# Nanobody variants against a Bacillota DUF3006 protein

## The starting design

The starting design is a nanobody (VHH) modelled across a helical stretch and neighbouring strands of its target, a DUF3006 domain-containing protein from Bacillota.

Target sequence: MKGIIDRFEENFAIIELEDKKMINIDKNIIPKKAKEGDVINIEGDIITLNEKERERLKKEIDELTEDMWKE

Starting nanobody: QVQLQESGGGLVQAGGSLRLSCAASGYSVSYNPNGWYRQAPGKEREFVAAIYDDGSTNYADSVKGRFTISRDNAKNTVYLQMNSLKPEDTAVYYCAAVRAGWSGPKTYWGQGTQVTVSS

Co-folded model of the target and the binder:
Amino acid sequence: MKGIIDRFEENFAIIELEDKKMINIDKNIIPKKAKEGDVINIEGDIITLNEKERERLKKEIDELTEDMWKE
Amino acid sequence: QVQLQESGGGLVQAGGSLRLSCAASGYSVSYNPNGWYRQAPGKEREFVAAIYDDGSTNYADSVKGRFTISRDNAKNTVYLQMNSLKPEDTAVYYCAAVRAGWSGPKTYWGQGTQVTVSS
């Protein structure tokens, strides 16, 4: 399953799942390069970055802000 | 939950300067695009300035050369430096942020700060 990293806390990250539920994941199993806004694949205890989904979400933001924030 | 709090508005004489601040919580200004809008009485809300996650900026033609948007990542704050103010700049100024979501991007607005430019 997939999640968006909502934010990092002291010992865990708060993740928005595709069904919009919020869960906590131990920071120690999240890739060290992960940042707020990154997409992760969650398969049991295996957490990997999903750059394709991150770029898709970034494109959606870019399209909205291009329309919203131009003359 | 994303929250935006504008400050720094007030009364200023034409030709003067003000610096608006937008303090953010529940997201990082360094990773998300942020912008400023304004609304004068009887008018629609209009775009003023934006700063994107890569640091690039965009401005409405009416403010280019007078206004500068910036951010301070350590304070998680976005600024609008307003110079050479005109009575036409009088408005409520709103901070805006956009964040990713599975159901599409979400836009968040502050409550606004009043700027009044007297002649």

All structures and binding effects here are computational predictions, with no experimental measurements behind them. Numbering runs sequentially along each chain rather than by an antibody scheme, and residues belong to the binder unless marked as the target's.

CDR3, the third binding loop, reaches the strands. Its Trp102 lies against target Lys2 to Ile4, Glu16 to Glu18 and Val39, while Arg99 forms a salt bridge with target Asp6. Val98, Ala100 and Pro105 follow the helical face. Further along, Pro33, Tyr37, Phe47, Ala50 and Tyr52 gather around target Trp69.

Each variant is compared with its parent, the best design so far.

## Phenylalanine in place of Ala50, lysine in place of Arg99, glutamate in place of Trp102

The binder with these replacements is predicted to underperform the parent by a wide margin. No reliable pose emerges, so its contacts are unknown. Glutamate cannot supply tryptophan's broad surface against the strands, and phenylalanine may crowd target Trp69, but the effects cannot be separated.

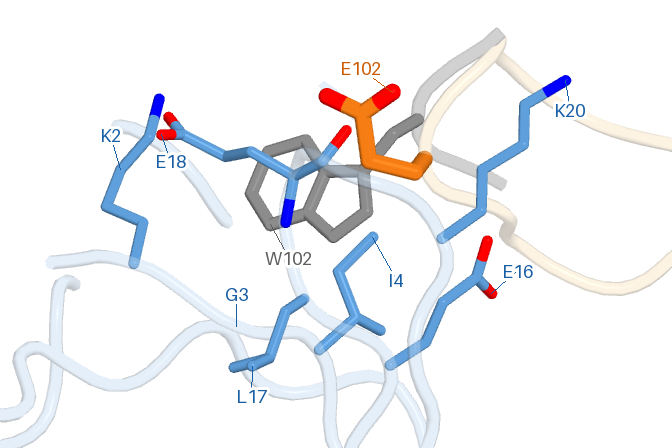
Glutamate in place of Trp102 near target Ile4, Glu16 and Leu17, with the old side chain gray, the new one orange and target residues blue. Only one of the repeated predictions is pictured each time, with dashes for its possible hydrogen bonds; the text counts only contacts that most of the models share.

## Glutamine in place of Ser28, aspartate in place of Tyr31, methionine in place of Gly35

In the presence of this trio, computed binding appears diminished, and the binder's placement is uncertain. Tyr31 rests against target Glu36 in the parent, so aspartate may trade packing for charge repulsion. Ser28 and Gly35 have little contact to lose.

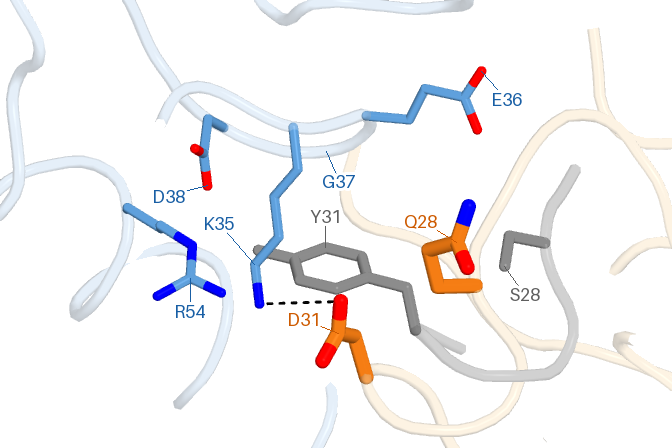
Aspartate in place of Tyr31 and glutamine in place of Ser28, near target Lys35 and Glu36.

## Valine in place of Ala100

If valine goes in at position 100, the parent is expected to be matched as a binder. Valine keeps alanine's contact with target Leu57 and reaches target Ile61, which Val98 gives up. Packing seems merely redistributed, and new hydrogen bonds from Ser30 and Tyr31 bring no evident benefit. Alanine stays.

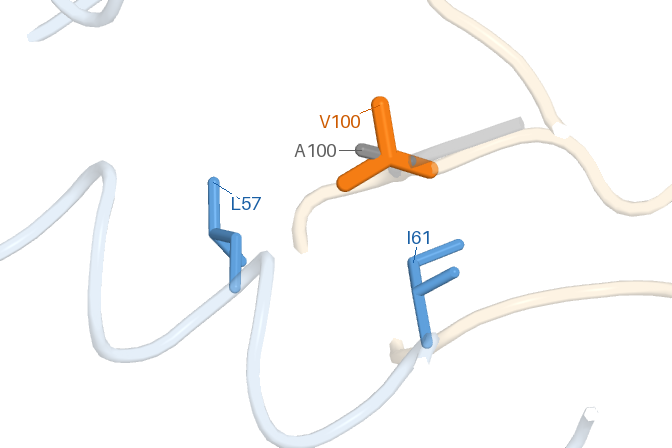
Valine in place of Ala100, beside target Leu57 and Ile61.

## Histidine in place of Tyr31, proline in place of Asp53, tyrosine in place of Arg99

When these replacements enter the binder, predicted affinity falls. The model offers no dependable geometry, but tyrosine cannot reproduce arginine's salt bridge to target Asp6. Altered packing on target Glu36 at position 31, or a loop constrained by proline, could also contribute.

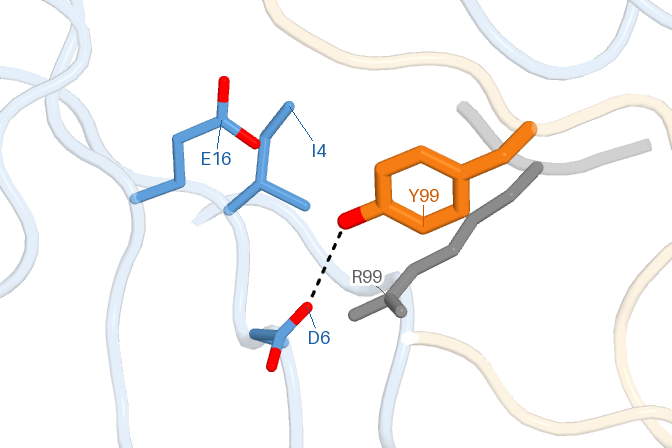
Tyrosine in place of Arg99, near target Ile4, Asp6 and Glu16.

## Serine in place of Tyr52, lysine in place of Trp102, tyrosine in place of Thr107

Under this combination, the modelled interface becomes much weaker, with no trustworthy pose. The parent's aromatic rings against target Trp69 and the strands are both removed, while a bulky ring replaces the threonine beside target Met68. Losing Trp102 is a plausible cause, though not an isolated one.

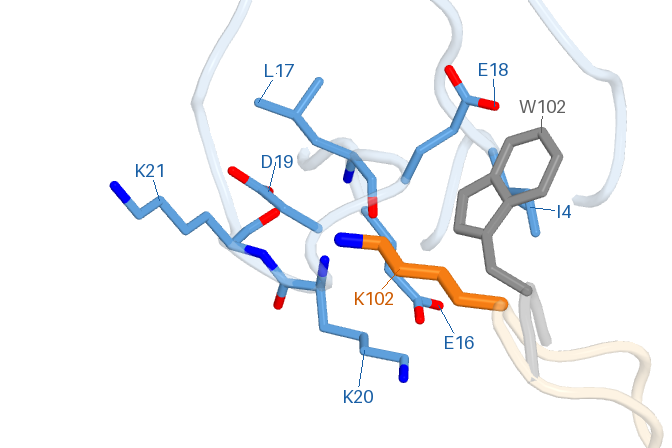
Lysine in place of Trp102, laid onto the parent's pose near target Ile4, Glu16 and Glu18.

## Isoleucine in place of Pro33

The binder with Ile33 is predicted to underperform the parent and cannot be placed with confidence. Proline nestles against target Ile61, Thr65 and Trp69. Since isoleucine is also nonpolar, proline's compact shape or backbone restraint probably matters here.

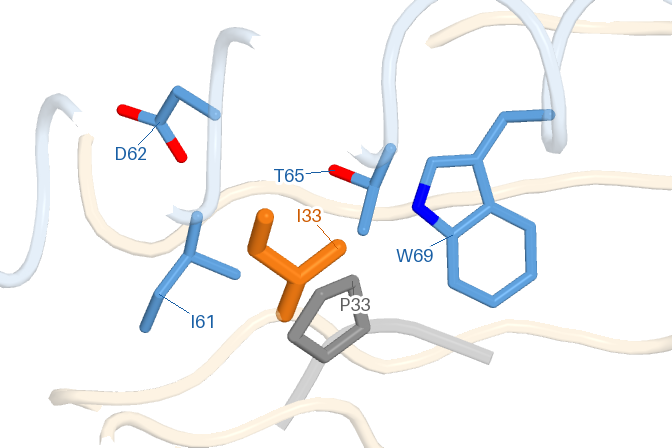
Isoleucine in place of Pro33, near target Ile61, Thr65 and Trp69.

## Glutamate in place of Tyr31, phenylalanine in place of Ala96, tryptophan in place of Ala100

With these replacements present, computed binding appears greatly diminished, and the pose is unresolved. Large rings may not fit where Ala100 meets target Leu57 and Ala96 grazes target Met68 and Trp69. Glu31 may also repel target Glu36.

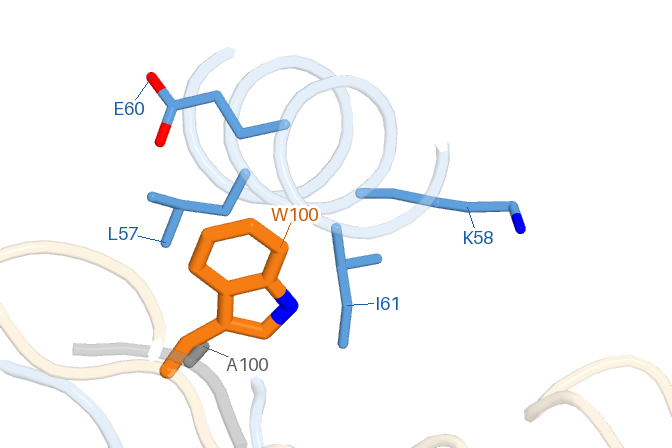
Tryptophan in place of Ala100, near target Leu57, Glu60 and Ile61.

## Histidine in place of Gly101

If histidine takes position 101, the parent is predicted to be far outperformed. Glycine only skims the target, whereas histidine packs against target Glu16 and hydrogen-bonds to it. Ala100 also reaches target Ile61, and the Trp102 backbone gains a hydrogen bond to target Glu16, although Ser103 loses its bond to target Lys20.

The likely benefit is that a polar side chain fills unused space beside an acidic residue. This variant becomes the parent.

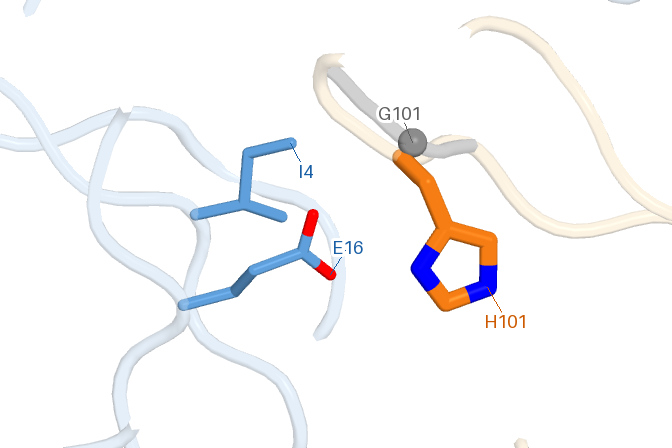
Histidine in place of Gly101, beside target Ile4 and Glu16.

## Isoleucine in place of Ser56, lysine in place of Arg99, arginine in place of His101

When these three go into the binder, predicted affinity holds. Lysine preserves the salt bridge to target Asp6, and position 56 still makes no lasting contact. Arg101 loses histidine's grip on target Glu16, perhaps offset by new hydrogen bonds from Ser28 and Asn32 to target Glu36. The parent is kept.

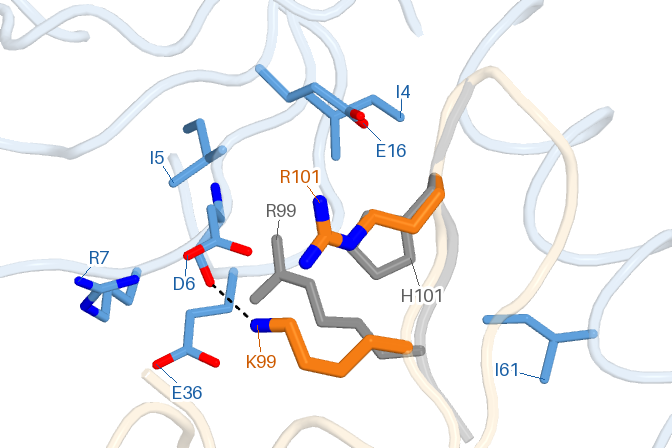
Lysine in place of Arg99 and arginine in place of His101, near target Asp6 and Glu16.

## Arginine in place of Tyr27

Under this replacement, the modelled interface becomes neither stronger nor weaker. Tyrosine has no stable target contact, while arginine forms a salt bridge with target Asp6 but also approaches the positive target Arg7. Attraction and repulsion may cancel, and tyrosine stays.

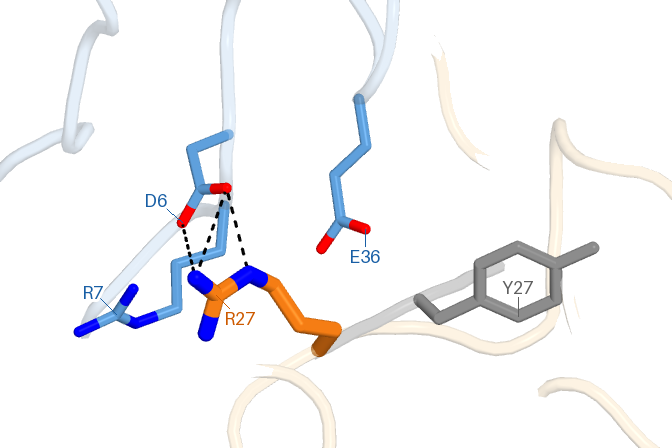
Arginine in place of Tyr27, near target Asp6, Arg7 and Glu36.

## Histidine in place of Gly26, methionine in place of Ala50, asparagine in place of Arg99

The binder with this set is predicted to underperform the parent. Neutral Asn99 loses the salt bridge to target Asp6. Met50 meets target Met68 instead of target Trp69, which also loses contacts with Pro33, Tyr37 and Asn58. These losses apparently outweigh the gains, including a hydrogen bond from His26 to target Arg7.

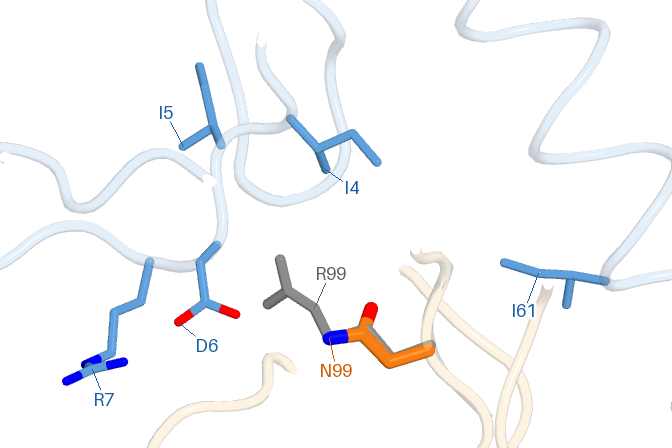
Asparagine in place of Arg99, near target Asp6, Arg7 and Ile61.

## Histidine in place of Tyr59

In the presence of His59, computed binding appears unaffected. Tyrosine only brushes target Glu71 and histidine makes no persistent contact, consistent with a peripheral position. The replacement is not kept.

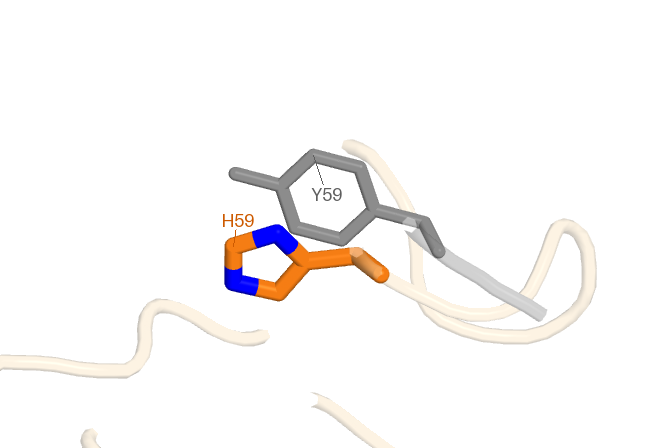
Histidine in place of Tyr59, with no target residue near enough to draw.

## Phenylalanine in place of Asn32, methionine in place of Ile51 and of Tyr52

If these replacements go ahead, the parent is expected to be outperformed. Asn32 scarcely reaches the target, but Phe32 lies against target Glu36 and Gly37, and the Ser28 backbone gains a hydrogen bond to that glutamate. Flexible Met52 keeps the contact with target Trp69 and adds target Thr65, while Met51 makes only glancing contact.

Broader packing probably helps, though no single replacement can take the credit. All three are carried forward.

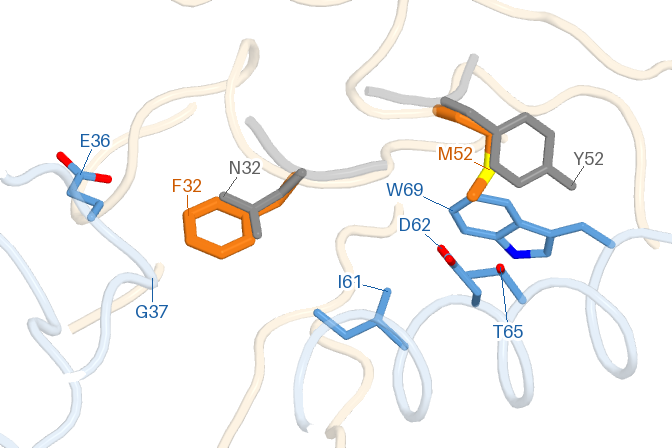
Methionine in place of Tyr52 and phenylalanine in place of Asn32, with target Glu36, Gly37, Thr65 and Trp69.

## Proline in place of Gly35

When proline enters position 35, predicted affinity falls. It packs against target Trp69, which glycine hardly reaches, but Tyr37 loses both its contact with that ring and its hydrogen bond to the target Met68 backbone. Ser28 also loses a bond to target Glu36. Filling this space seems to displace more useful interactions.

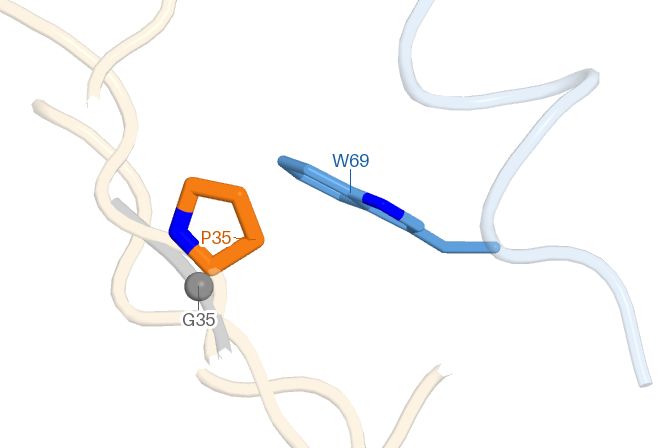
Proline in place of Gly35, beside target Trp69.

## Histidine in place of Asn34, aspartate in place of Met52, valine in place of Thr107

Under these replacements, the modelled interface becomes stronger. Asp52 exchanges methionine's packing for a hydrogen bond to target Trp69, whose ring NH can donate to a carboxylate. Val107 keeps threonine's contact with target Met68 using a wholly nonpolar side chain, and position 34 remains marginal.

Val98 shifts from target Trp69 to target Met68, while Pro33 and Trp109 lose some packing. Better chemical matching may explain the net gain, but the contributions are not separated. This variant becomes the parent.

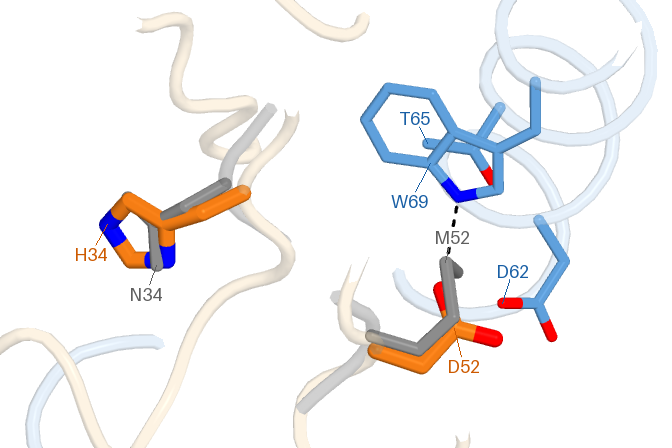
Aspartate in place of Met52 and histidine in place of Asn34, near target Asp62, Thr65 and Trp69.

## Arginine in place of Tyr27, tyrosine in place of His34 and of Gly104

The binder with these changes is predicted to underperform the parent. Arg27 gains a backbone hydrogen bond to target Glu36 but sits near the like-charged target Lys27, and Tyr34 stays marginal. Tyr104 adds packing on target Glu60 and Leu64, while Pro105 and Ala100 lose some helix contact. Repulsion or a displaced CDR3 could be responsible.

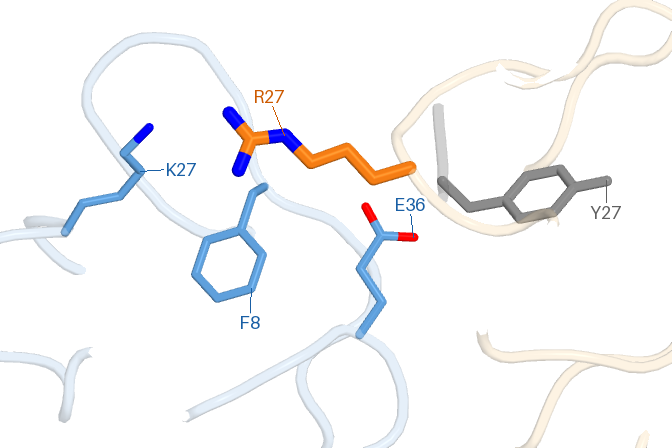
Arginine in place of Tyr27, with the parent laid onto the new pose near target Phe8, Lys27 and Glu36.

## Methionine in place of Tyr31, serine in place of Asp52, threonine in place of Val98

In the presence of this trio, computed binding appears sharply diminished. Met31 keeps target Lys35 but loses target Glu36, and Ser28's hydrogen bonds to that glutamate disappear. Ser52 lacks the bond to target Trp69, and the more polar Thr98 no longer reaches target Met68. The drop may reflect several patches loosening together.

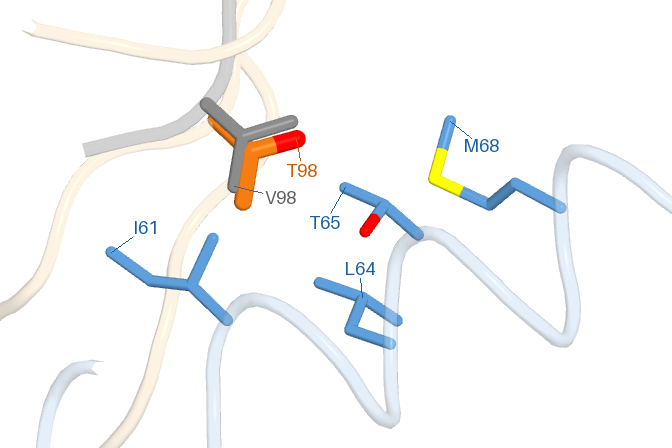
Threonine in place of Val98, near target Ile61, Thr65 and Met68.

## Valine in place of Tyr27

If valine takes position 27, the parent is predicted to remain by far the better binder. Both side chains only graze target Glu36, so direct contacts do not explain the result. Elsewhere, Ser28 and Phe32 lose contacts with target Glu36, and Asp52 leaves target Trp69 for a spot near target Lys58 and Asp62. An indirect change in loop shape or docking is possible.

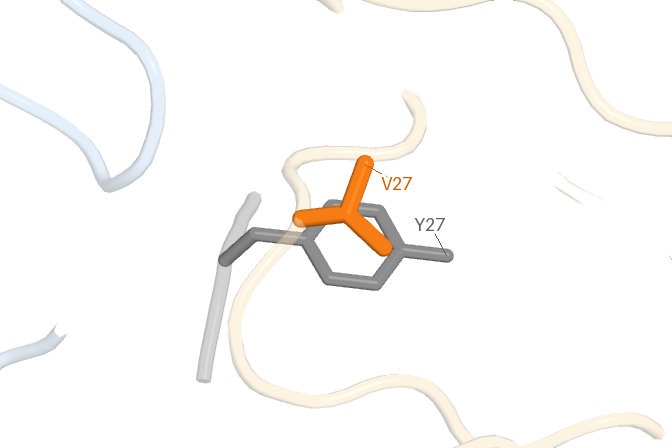
Valine in place of Tyr27, with the parent laid onto the new pose and no target residue near enough to draw.

## The final design

The best design carries Phe32, His34, Met51, Asp52, His101 and Val107. It is predicted to bind far better than the start, and its interface is modelled with confidence.

Final sequence: QVQLQESGGGLVQAGGSLRLSCAASGYSVSYFPHGWYRQAPGKEREFVAAMDDDGSTNYADSVKGRFTISRDNAKNTVYLQMNSLKPEDTAVYYCAAVRAHWSGPKVYWGQGTQVTVSS

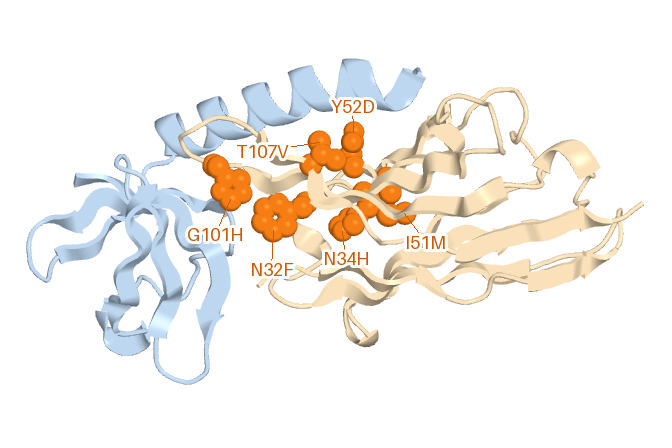
The final complex, with the target pale blue, the binder pale orange and side chains that differ from the start as orange spheres.

## What this target wants from a binder

On the strands, the predictions favor a broad aromatic side chain at 102, a positive charge at 99 for target Asp6, and histidine over glycine at 101, beside target Glu16. His101 is the only gain traced to a single replacement, although a combination containing Lys99 and Arg101 does about as well.

Along the helical face, they favor compact nonpolar residues: Pro33, Val98, alanine or valine at 100, Pro105 and Val107. Around target Trp69, the preferred arrangement has aromatic Tyr37 and Phe47, small Gly35 and Ala50, and a hydrogen-bond acceptor in Asp52. At the target Glu36 loop, it combines hydrogen bonds from Ser28 with packing from Tyr31 and Phe32.

The predictions disfavor Ile33, Pro35 and Val27 individually. With less certainty, because these changes come in combinations, they also disfavor charged residues at 102, neutral ones at 99, acidic ones at 31 and bulky ones at 50, 96, 100 or 104. An added contact is not expected to help if it dislodges its neighbours.